The target is a GIY-YIG nuclease family protein from Calditrichota, possibly a single domain of it.

Target sequence: MEACYLYILYSPSLDRYYVGTSHKPHLRLKYHNSSPRGYTRGGRPWKLVYVKEFASRAVAQKWERWLKQQKNRHLIERMLRGEFNWGE

Starting nanobody, numbered sequentially along the chain: QVQLVESGGGLVQAGGSLRLACIASGRTFDLQSMAWFRQAPGKEREFVAAITRFRGRTYYGESVKGRFTISRDNAKNTVYLQMNRLKPEDTAVYFCAASSVSTDLVSDEDWYDFWGQGTQVTVSS

Structure prediction before any mutation:
Amino acid sequence: MEACYLYILYSPSLDRYYVGTSHKPHLRLKYHNSSPRGYTRGGRPWKLVYVKEFASRAVAQKWERWLKQQKNRHLIERMLRGEFNWGE
Amino acid sequence: QVQLVESGGGLVQAGGSLRLACIASGRTFDLQSMAWFRQAPGKEREFVAAITRFRGRTYYGESVKGRFTISRDNAKNTVYLQMNRLKPEDTAVYFCAASSVSTDLVSDEDWYDFWGQGTQVTVSS
Repeated sequence: MEACYLYILYSPSLDRYYVGTSHKPHLRLKYHNSSPRGYTRGGRPWKLVYVKEFASRAVAQKWERWLKQQKNRHLIERMLRGEFNWGE
Repeated sequence: QVQLVESGGGLVQAGGSLRLACIASGRTFDLQSMAWFRQAPGKEREFVAAITRFRGRTYYGESVKGRFTISRDNAKNTVYLQMNRLKPEDTAVYFCAASSVSTDLVSDEDWYDFWGQGTQVTVSS
């Protein structure tokens, strides 16, 4: 069982966040900034601003889904400040 | 961009103390953590200590816990490493590093975007 990361990107030009999961968030950042296709193409360059490690992909994706469903920018900003408790 | 400049390295007898400083300049307002790493000749770079922007949480490598203290002066954009009870095995080039990523994974050098040139610390027996 391999660790998986929830990561958050920020686009200064769009003033928007993107939430994803990956075993290799550094590679995903490169993809978001260089791929000819993808949801994040319009807001380049994207910056990696947050990483949280979870024990598995399943756990990370569950939290990713939950976080996306909140549709709450202020929640993301509290997470970036270390003011969010993952309840572990 | 961020520029990091270390100072305070030198030669010291075993049992002695040194204080390293790392001054950050440039776009420092986005920095989320700063850290010290070290590399002895022929060895891999090793985590020494880190301090986070929010709450000022500190983290230490096992080999330095209890002897080294990391601290931050936000007014000067400076991070310090107080090194007490130095041993010959502490001899290394000490690097300051900084990250714009908010994370608890502070001991993993992969998360640090900016690095200083390093300062030599030599501990004689």

All structures and binding effects here are computed predictions, not experimental measurements.

What does D104→E do, at a position in the binder's CDR3 that makes no steady contact with the target?

Result: Predicted binding is about the same, and the starting design remains the parent, the best design so far. E104 finds no steady partner either, so the extra length appears to add nothing.

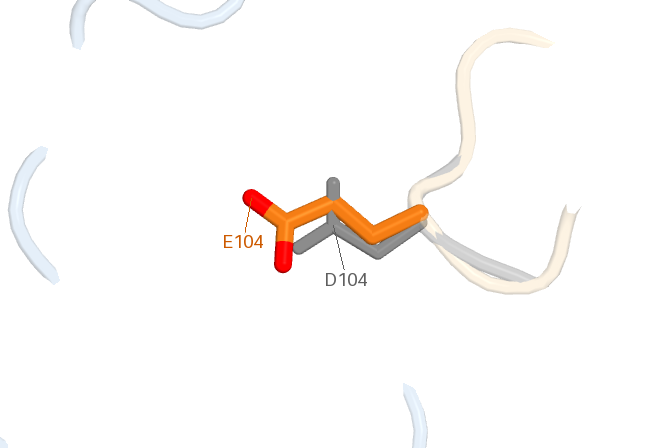
D104→E, with the old side chain gray and the new one orange; target residues, blue in these close-ups, are too distant to be drawn here. Only one of the repeated predictions is pictured each time, with dashes for its possible hydrogen bonds; some don't hold up in repeat predictions, and the text doesn't count them.

What about F54→N + S102→G? In CDR2, F54 rests against the target's R81. In CDR3, S102 pairs backbone to backbone with the target's V49 and V51, and lies against L80, hydrogen-bonding to its backbone.

Result: The variant is predicted to bind far more weakly and is dropped. It has no reliable modelled pose. Glycine may loosen the paired backbone, but the two mutations' effects cannot be separated.

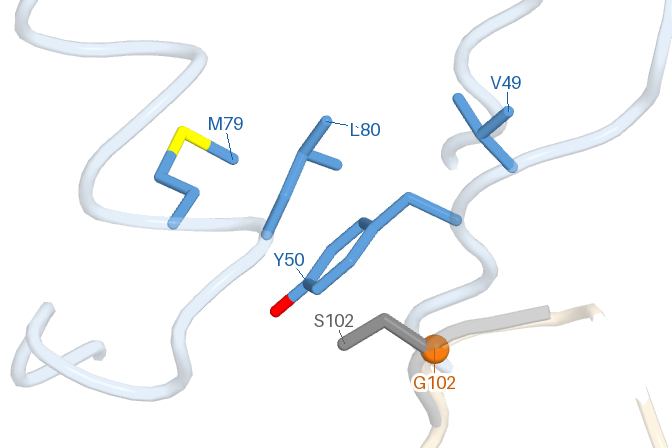
S102→G beside target V49, Y50, M79 and L80.

How does F54→D fare, placing an acid where the ring meets the target's R81?

Result: It is predicted to bind more weakly, so F54 stays. D54 still touches R81 but forms no salt bridge. It may pay to shed water without gaining a charge pair in return.

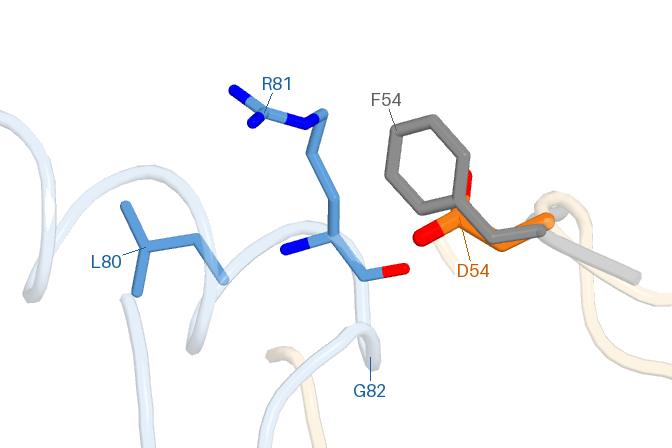
F54→D beside target L80, R81 and G82.

What happens with V101→I, where the CDR3 valine sits against L48, Y50 and V51 on a target strand?

Result: This variant is predicted to bind more tightly and becomes the parent. I101 touches the same residues. Its extra carbon probably fills the hydrophobic site better while keeping valine's beta-branching, a fork next to the backbone that favors an extended chain.

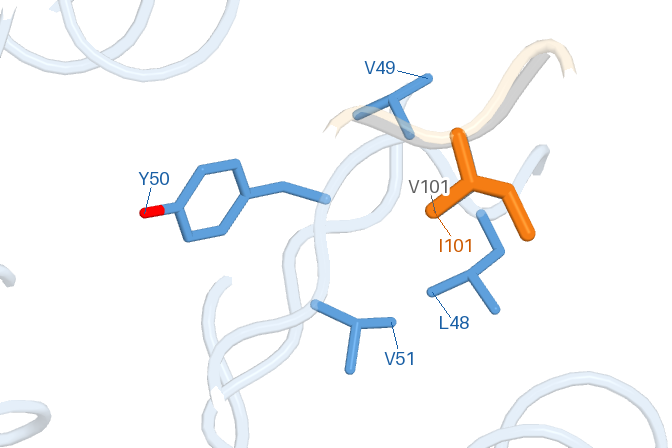
V101→I beside target L48, V49, Y50 and V51.

Can I101→L serve the same patch of target L48, Y50 and V51?

Result: Much weaker binding is predicted, and I101 is kept. Leucine also reaches the target's V49, but the binder's T103 loses its packing against V51. Since the two isomers are equally large, moving the branch outward probably disturbs the loop's fit.

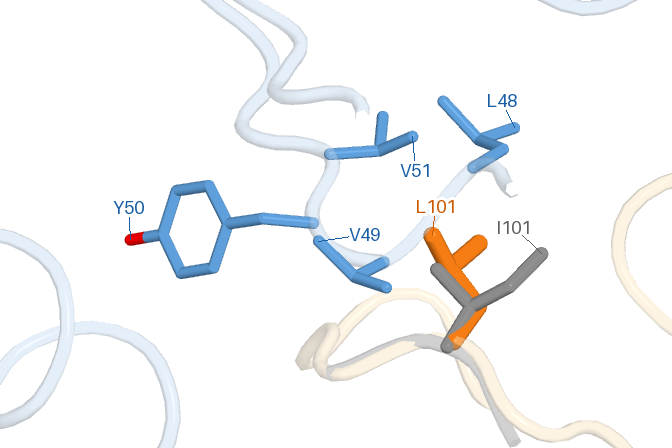
I101→L beside target L48, V49, Y50 and V51.

And I101→T, which brings a smaller, polar, beta-branched side chain to those target residues?

Result: The variant is predicted to bind far more weakly and is set aside. T101 keeps the same neighbors and adds a hydrogen bond to the backbone of target L48. The site seems to need hydrophobic bulk as well as branching.

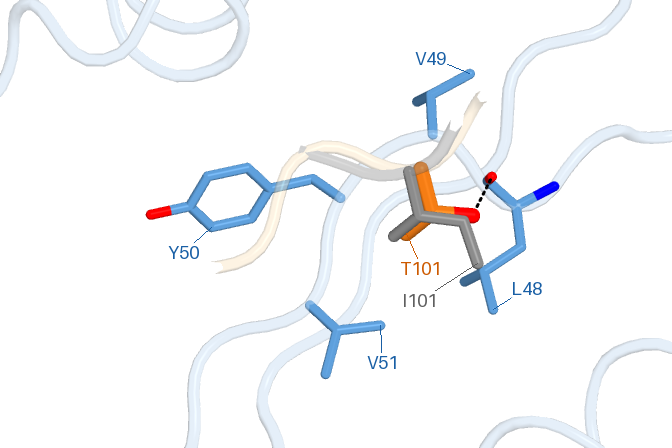
I101→T beside target L48, V49, Y50 and V51.

What does S102→R do to the serine's pairing with target V49 and V51 and its contacts with L80?

Result: Predicted binding weakens, so serine stays. R102 keeps the pairing and lies against Y50 and L80, but the hydrogen bond to L80 goes. So does a salt bridge that the binder's D104 makes with target K52 in this parent. A long, charged side chain may sit awkwardly here.

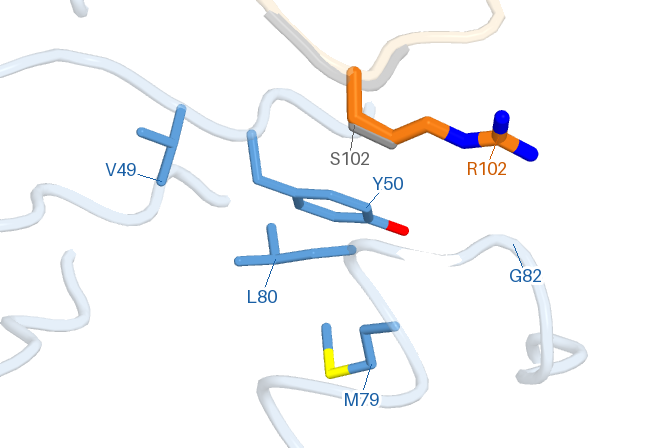
S102→R beside target V49, Y50, M79, L80 and G82.

How does S102→L suit that spot between the target's V49–V51 strand and helical L80?

Result: It is predicted to bind much more weakly and is discarded. L102 keeps the pairing and touches Y50 and L80, without the hydrogen bond to L80, while the binder's W111 loses target Y5. A bulky, branched side chain may shift the loop.

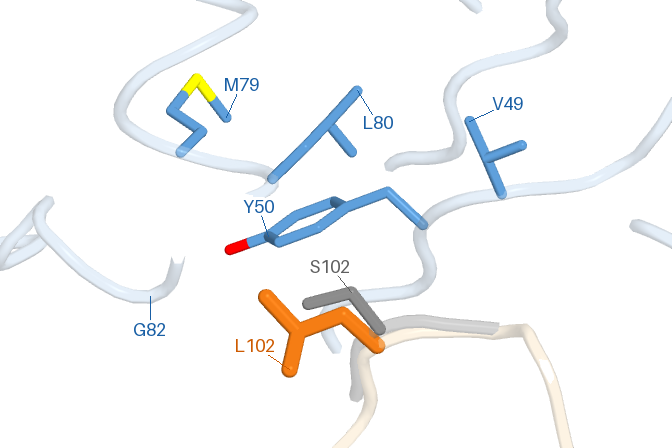
S102→L beside target V49, Y50, M79, L80 and G82.

What comes of W111→F, shrinking the CDR3 ring that covers target Y5, P25, H26 and V51?

Result: Weaker binding is predicted, and W111 remains. F111 meets P25, L48 and V51 but misses Y5 and H26. The binder's I101 also loses V51, and D104 loses K52. Tryptophan's breadth probably lets it span helix and strands while steadying the loop.

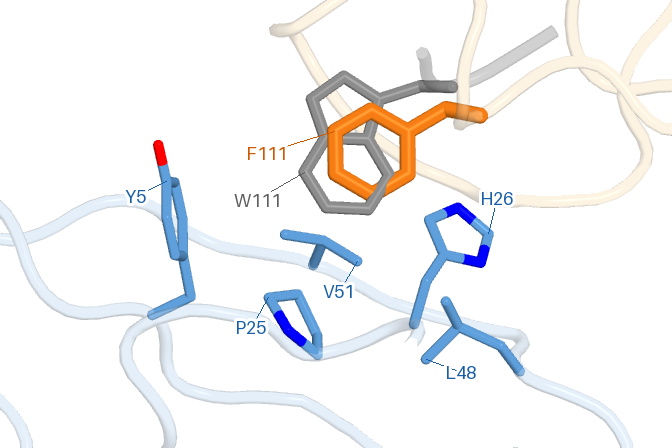
W111→F beside target Y5, P25, H26, L48 and V51.

What if D104→I replaces the aspartate that pairs with the target's K52?

Result: The variant is predicted to bind far more weakly, with no dependable pose, and is not kept. Isoleucine cannot form the salt bridge and is probably ill suited to these charged surroundings.

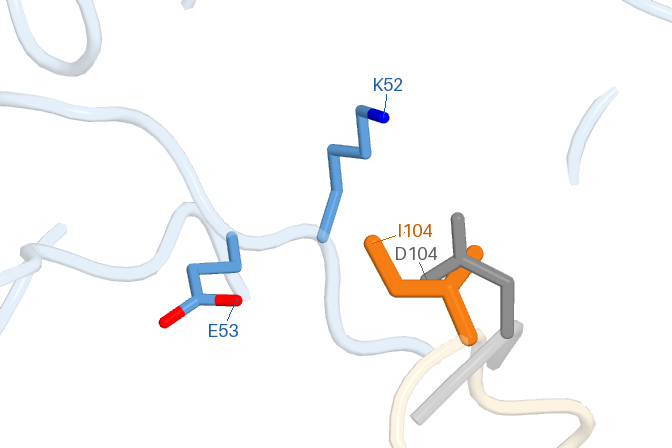
D104→I, laid onto the parent's pose, beside target K52 and E53.

What about S100→Q + D104→I, changing a CDR3 serine that grazes target V49 along with the partner of target K52?

Result: Predicted binding is again much weaker, and the parent stands. No reliable pose emerges. D104→I does this alone, so little can be learned about Q100 except that it offers no rescue.

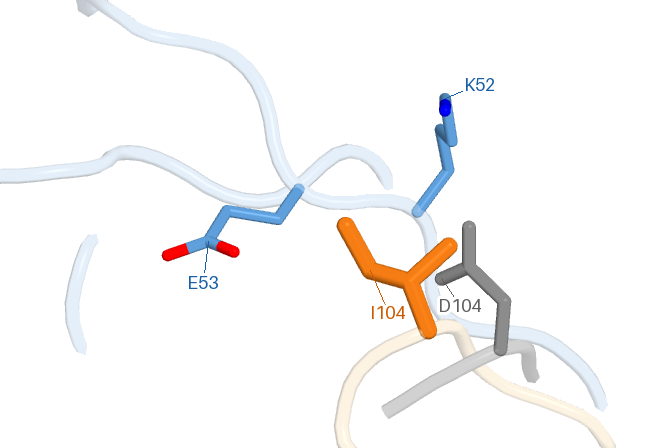
D104→I from the double variant, laid onto the parent's pose, beside target K52 and E53.

How does F54→A + S102→Q fare? In this parent F54 lies across target R81, G82 and E83, while S102 holds the strand pairing and the L80 contacts.

Result: The variant is predicted to bind about as tightly as the parent, which is retained. A54 only brushes R81 and G82. Q102 keeps the pairing and rests on Y50 and L80, without serine's hydrogen bond. Both mutations may be harmless, or one may offset the other.

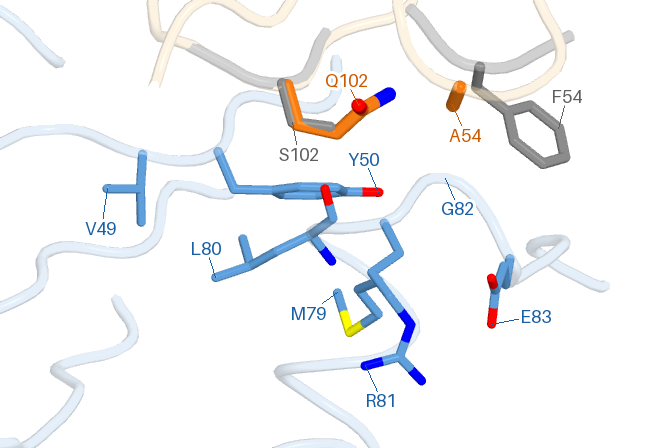
S102→Q and F54→A beside target V49, Y50 and M79 through E83.

Does D110→N matter, at a CDR3 residue whose backbone hydrogen-bonds to the target's H26?

Result: Predicted binding is essentially unchanged, and the mutation is not adopted. N110 makes the same bond, which, coming from the backbone, presumably needs no side-chain charge.

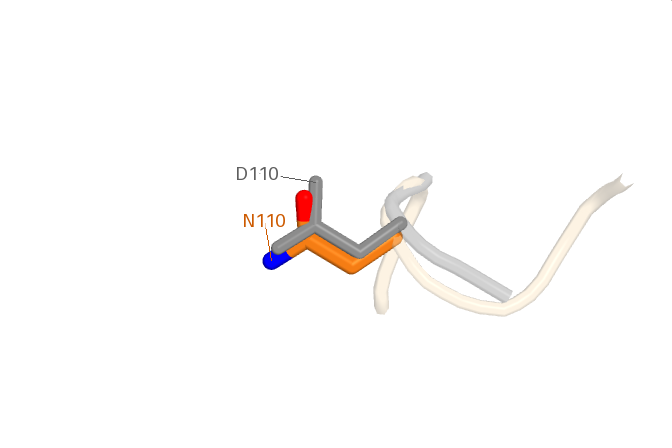
D110→N, with no target residue near enough to be drawn.

What happens with S102→Q + D108→R, altering the serine beside target L80 and a CDR3 aspartate with no steady target contact?

Result: The pair is predicted to bind more tightly, and both mutations pass into the new parent. Q102 preserves the strand pairing and lies against Y50 and L80. R108 forms a salt bridge with target E53 and a hydrogen bond to target Y5. Replacing an acid with a base near E53 plausibly helps, but neither mutation is tested alone.

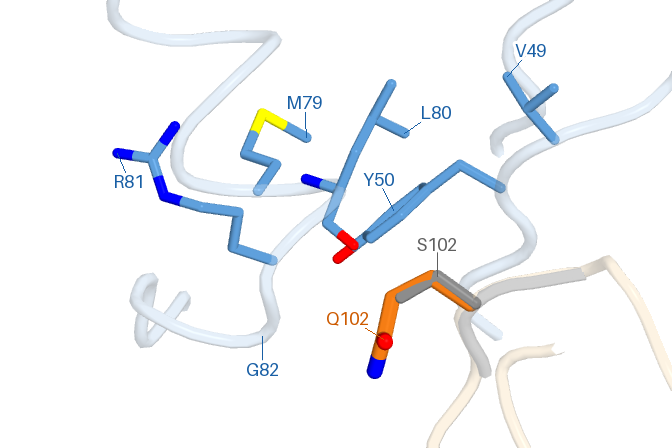
S102→Q beside target V49, Y50 and M79 through G82.

What does L105→M do, where the CDR3 leucine leans on the target's Y5 and E53?

Result: The variant is predicted to bind about equally well, so L105 stays. M105 keeps those neighbors and adds V51, while the binder's T103 stops packing against V51. This looks like an even trade between similar hydrophobic side chains.

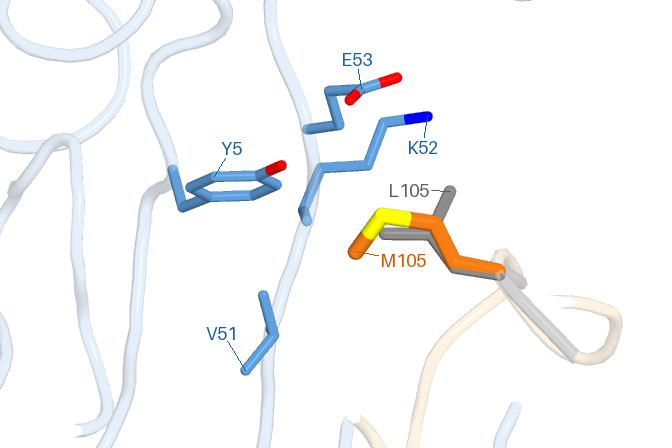
L105→M beside target Y5, V51, K52 and E53.

And D110→E, lengthening the acid whose backbone bonds to target H26?

Result: Tighter binding is predicted, making this the parent. E110 keeps the same bond, and the binder's Q32 in CDR1 gains a hydrogen bond to the backbone of target L80. The glutamate's own contacts do not explain the gain, which may be indirect.

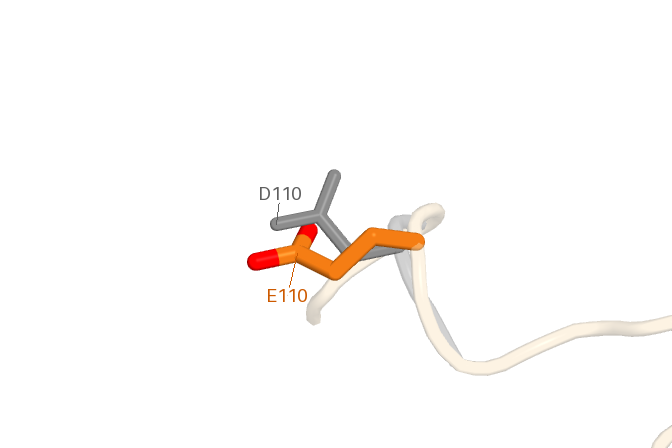
D110→E, with no target residue near enough to be drawn.

How does F54→I + L105→W fare, with F54 covering target R81, G82 and E83, and L105 against target Y5 and E53?

Result: It is predicted to bind far more weakly and is dropped. I54 touches only R81, and W105 leaves Y5 to lie on K52 and E53. The binder's Q32, Q102 and D104 lose their respective contacts with L80, G82 and K52. Tryptophan may crowd the loop, though either mutation could be responsible.

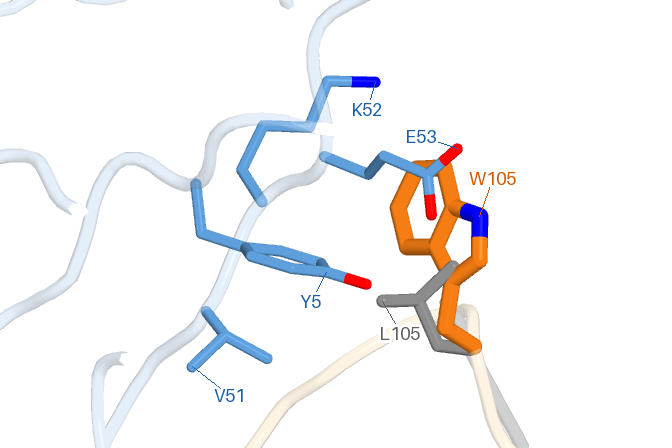
L105→W beside target Y5, V51, K52 and E53.

What about L105→R, putting a positive charge where leucine touches the target's Y5 and E53?

Result: The variant is predicted to bind more weakly, and leucine is retained. R105 forms a salt bridge with E53 but loses Y5. The binder's I101 gains target V49, while T103 loses its hydrogen bond to V51's backbone. With R108 already serving E53 in the parent, another charge probably cannot repay these losses.

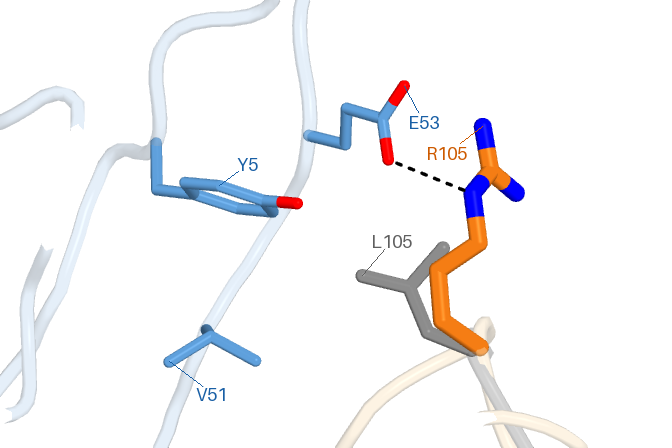
L105→R beside target Y5, V51 and E53.

What comes of D30→Y + R108→Y, where D30 in CDR1 pairs with target K47 and R108 with target E53?

Result: Predicted binding weakens, and neither mutation is kept. Neither tyrosine makes steady contact with the target. The lost salt bridges are the likely cause, though their shares are unknown.

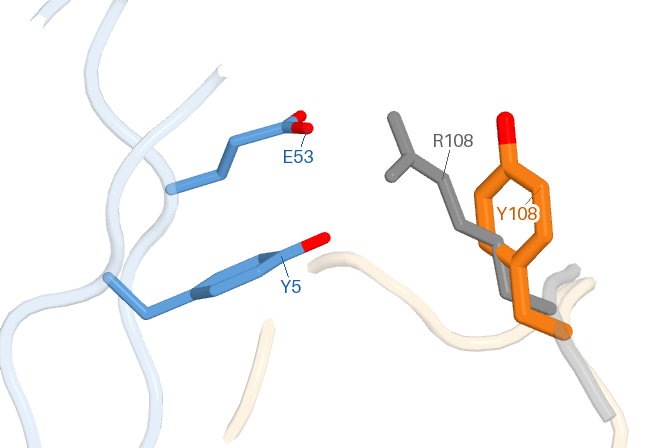
R108→Y beside target Y5 and E53.

The best design overall carries V101→I + S102→Q + D108→R + D110→E. It has a confidently modelled interface and is predicted to bind far more tightly than the starting nanobody.

Final sequence: QVQLVESGGGLVQAGGSLRLACIASGRTFDLQSMAWFRQAPGKEREFVAAITRFRGRTYYGESVKGRFTISRDNAKNTVYLQMNRLKPEDTAVYFCAASSIQTDLVSREEWYDFWGQGTQVTVSS

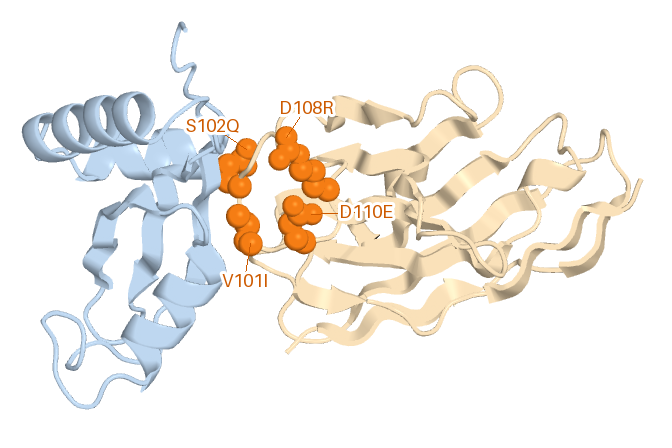
The final complex, with the target pale blue, the binder pale orange and the side chains that differ from the start as orange spheres.

The predictions favor a CDR3 that runs along the target's L48–E53 strand, with the backbone of binder residue 102 paired to V49 and V51 and the binder's T103 bonded to V51. Binder position 101 prefers a hydrophobic, beta-branched side chain, isoleucine above valine. Position 102 suits the uncharged polar serine or glutamine, and 105 takes leucine or methionine against target Y5. Tryptophan at 111 spans target Y5, P25, H26 and V51. Around this core, the favored design matches charges, with binder D30, D104 and R108 facing target K47, K52 and E53. It also has glutamate at 110 and keeps F54 against target R81, although that ring may not be essential.

The predictions argue against leucine or threonine at binder position 101, arginine or leucine at 102, isoleucine at 104, arginine at 105, phenylalanine at 111 and aspartate at 54. On this surface, a new hydrogen bond or salt bridge does not appear to make up for a poorer fit along the strand.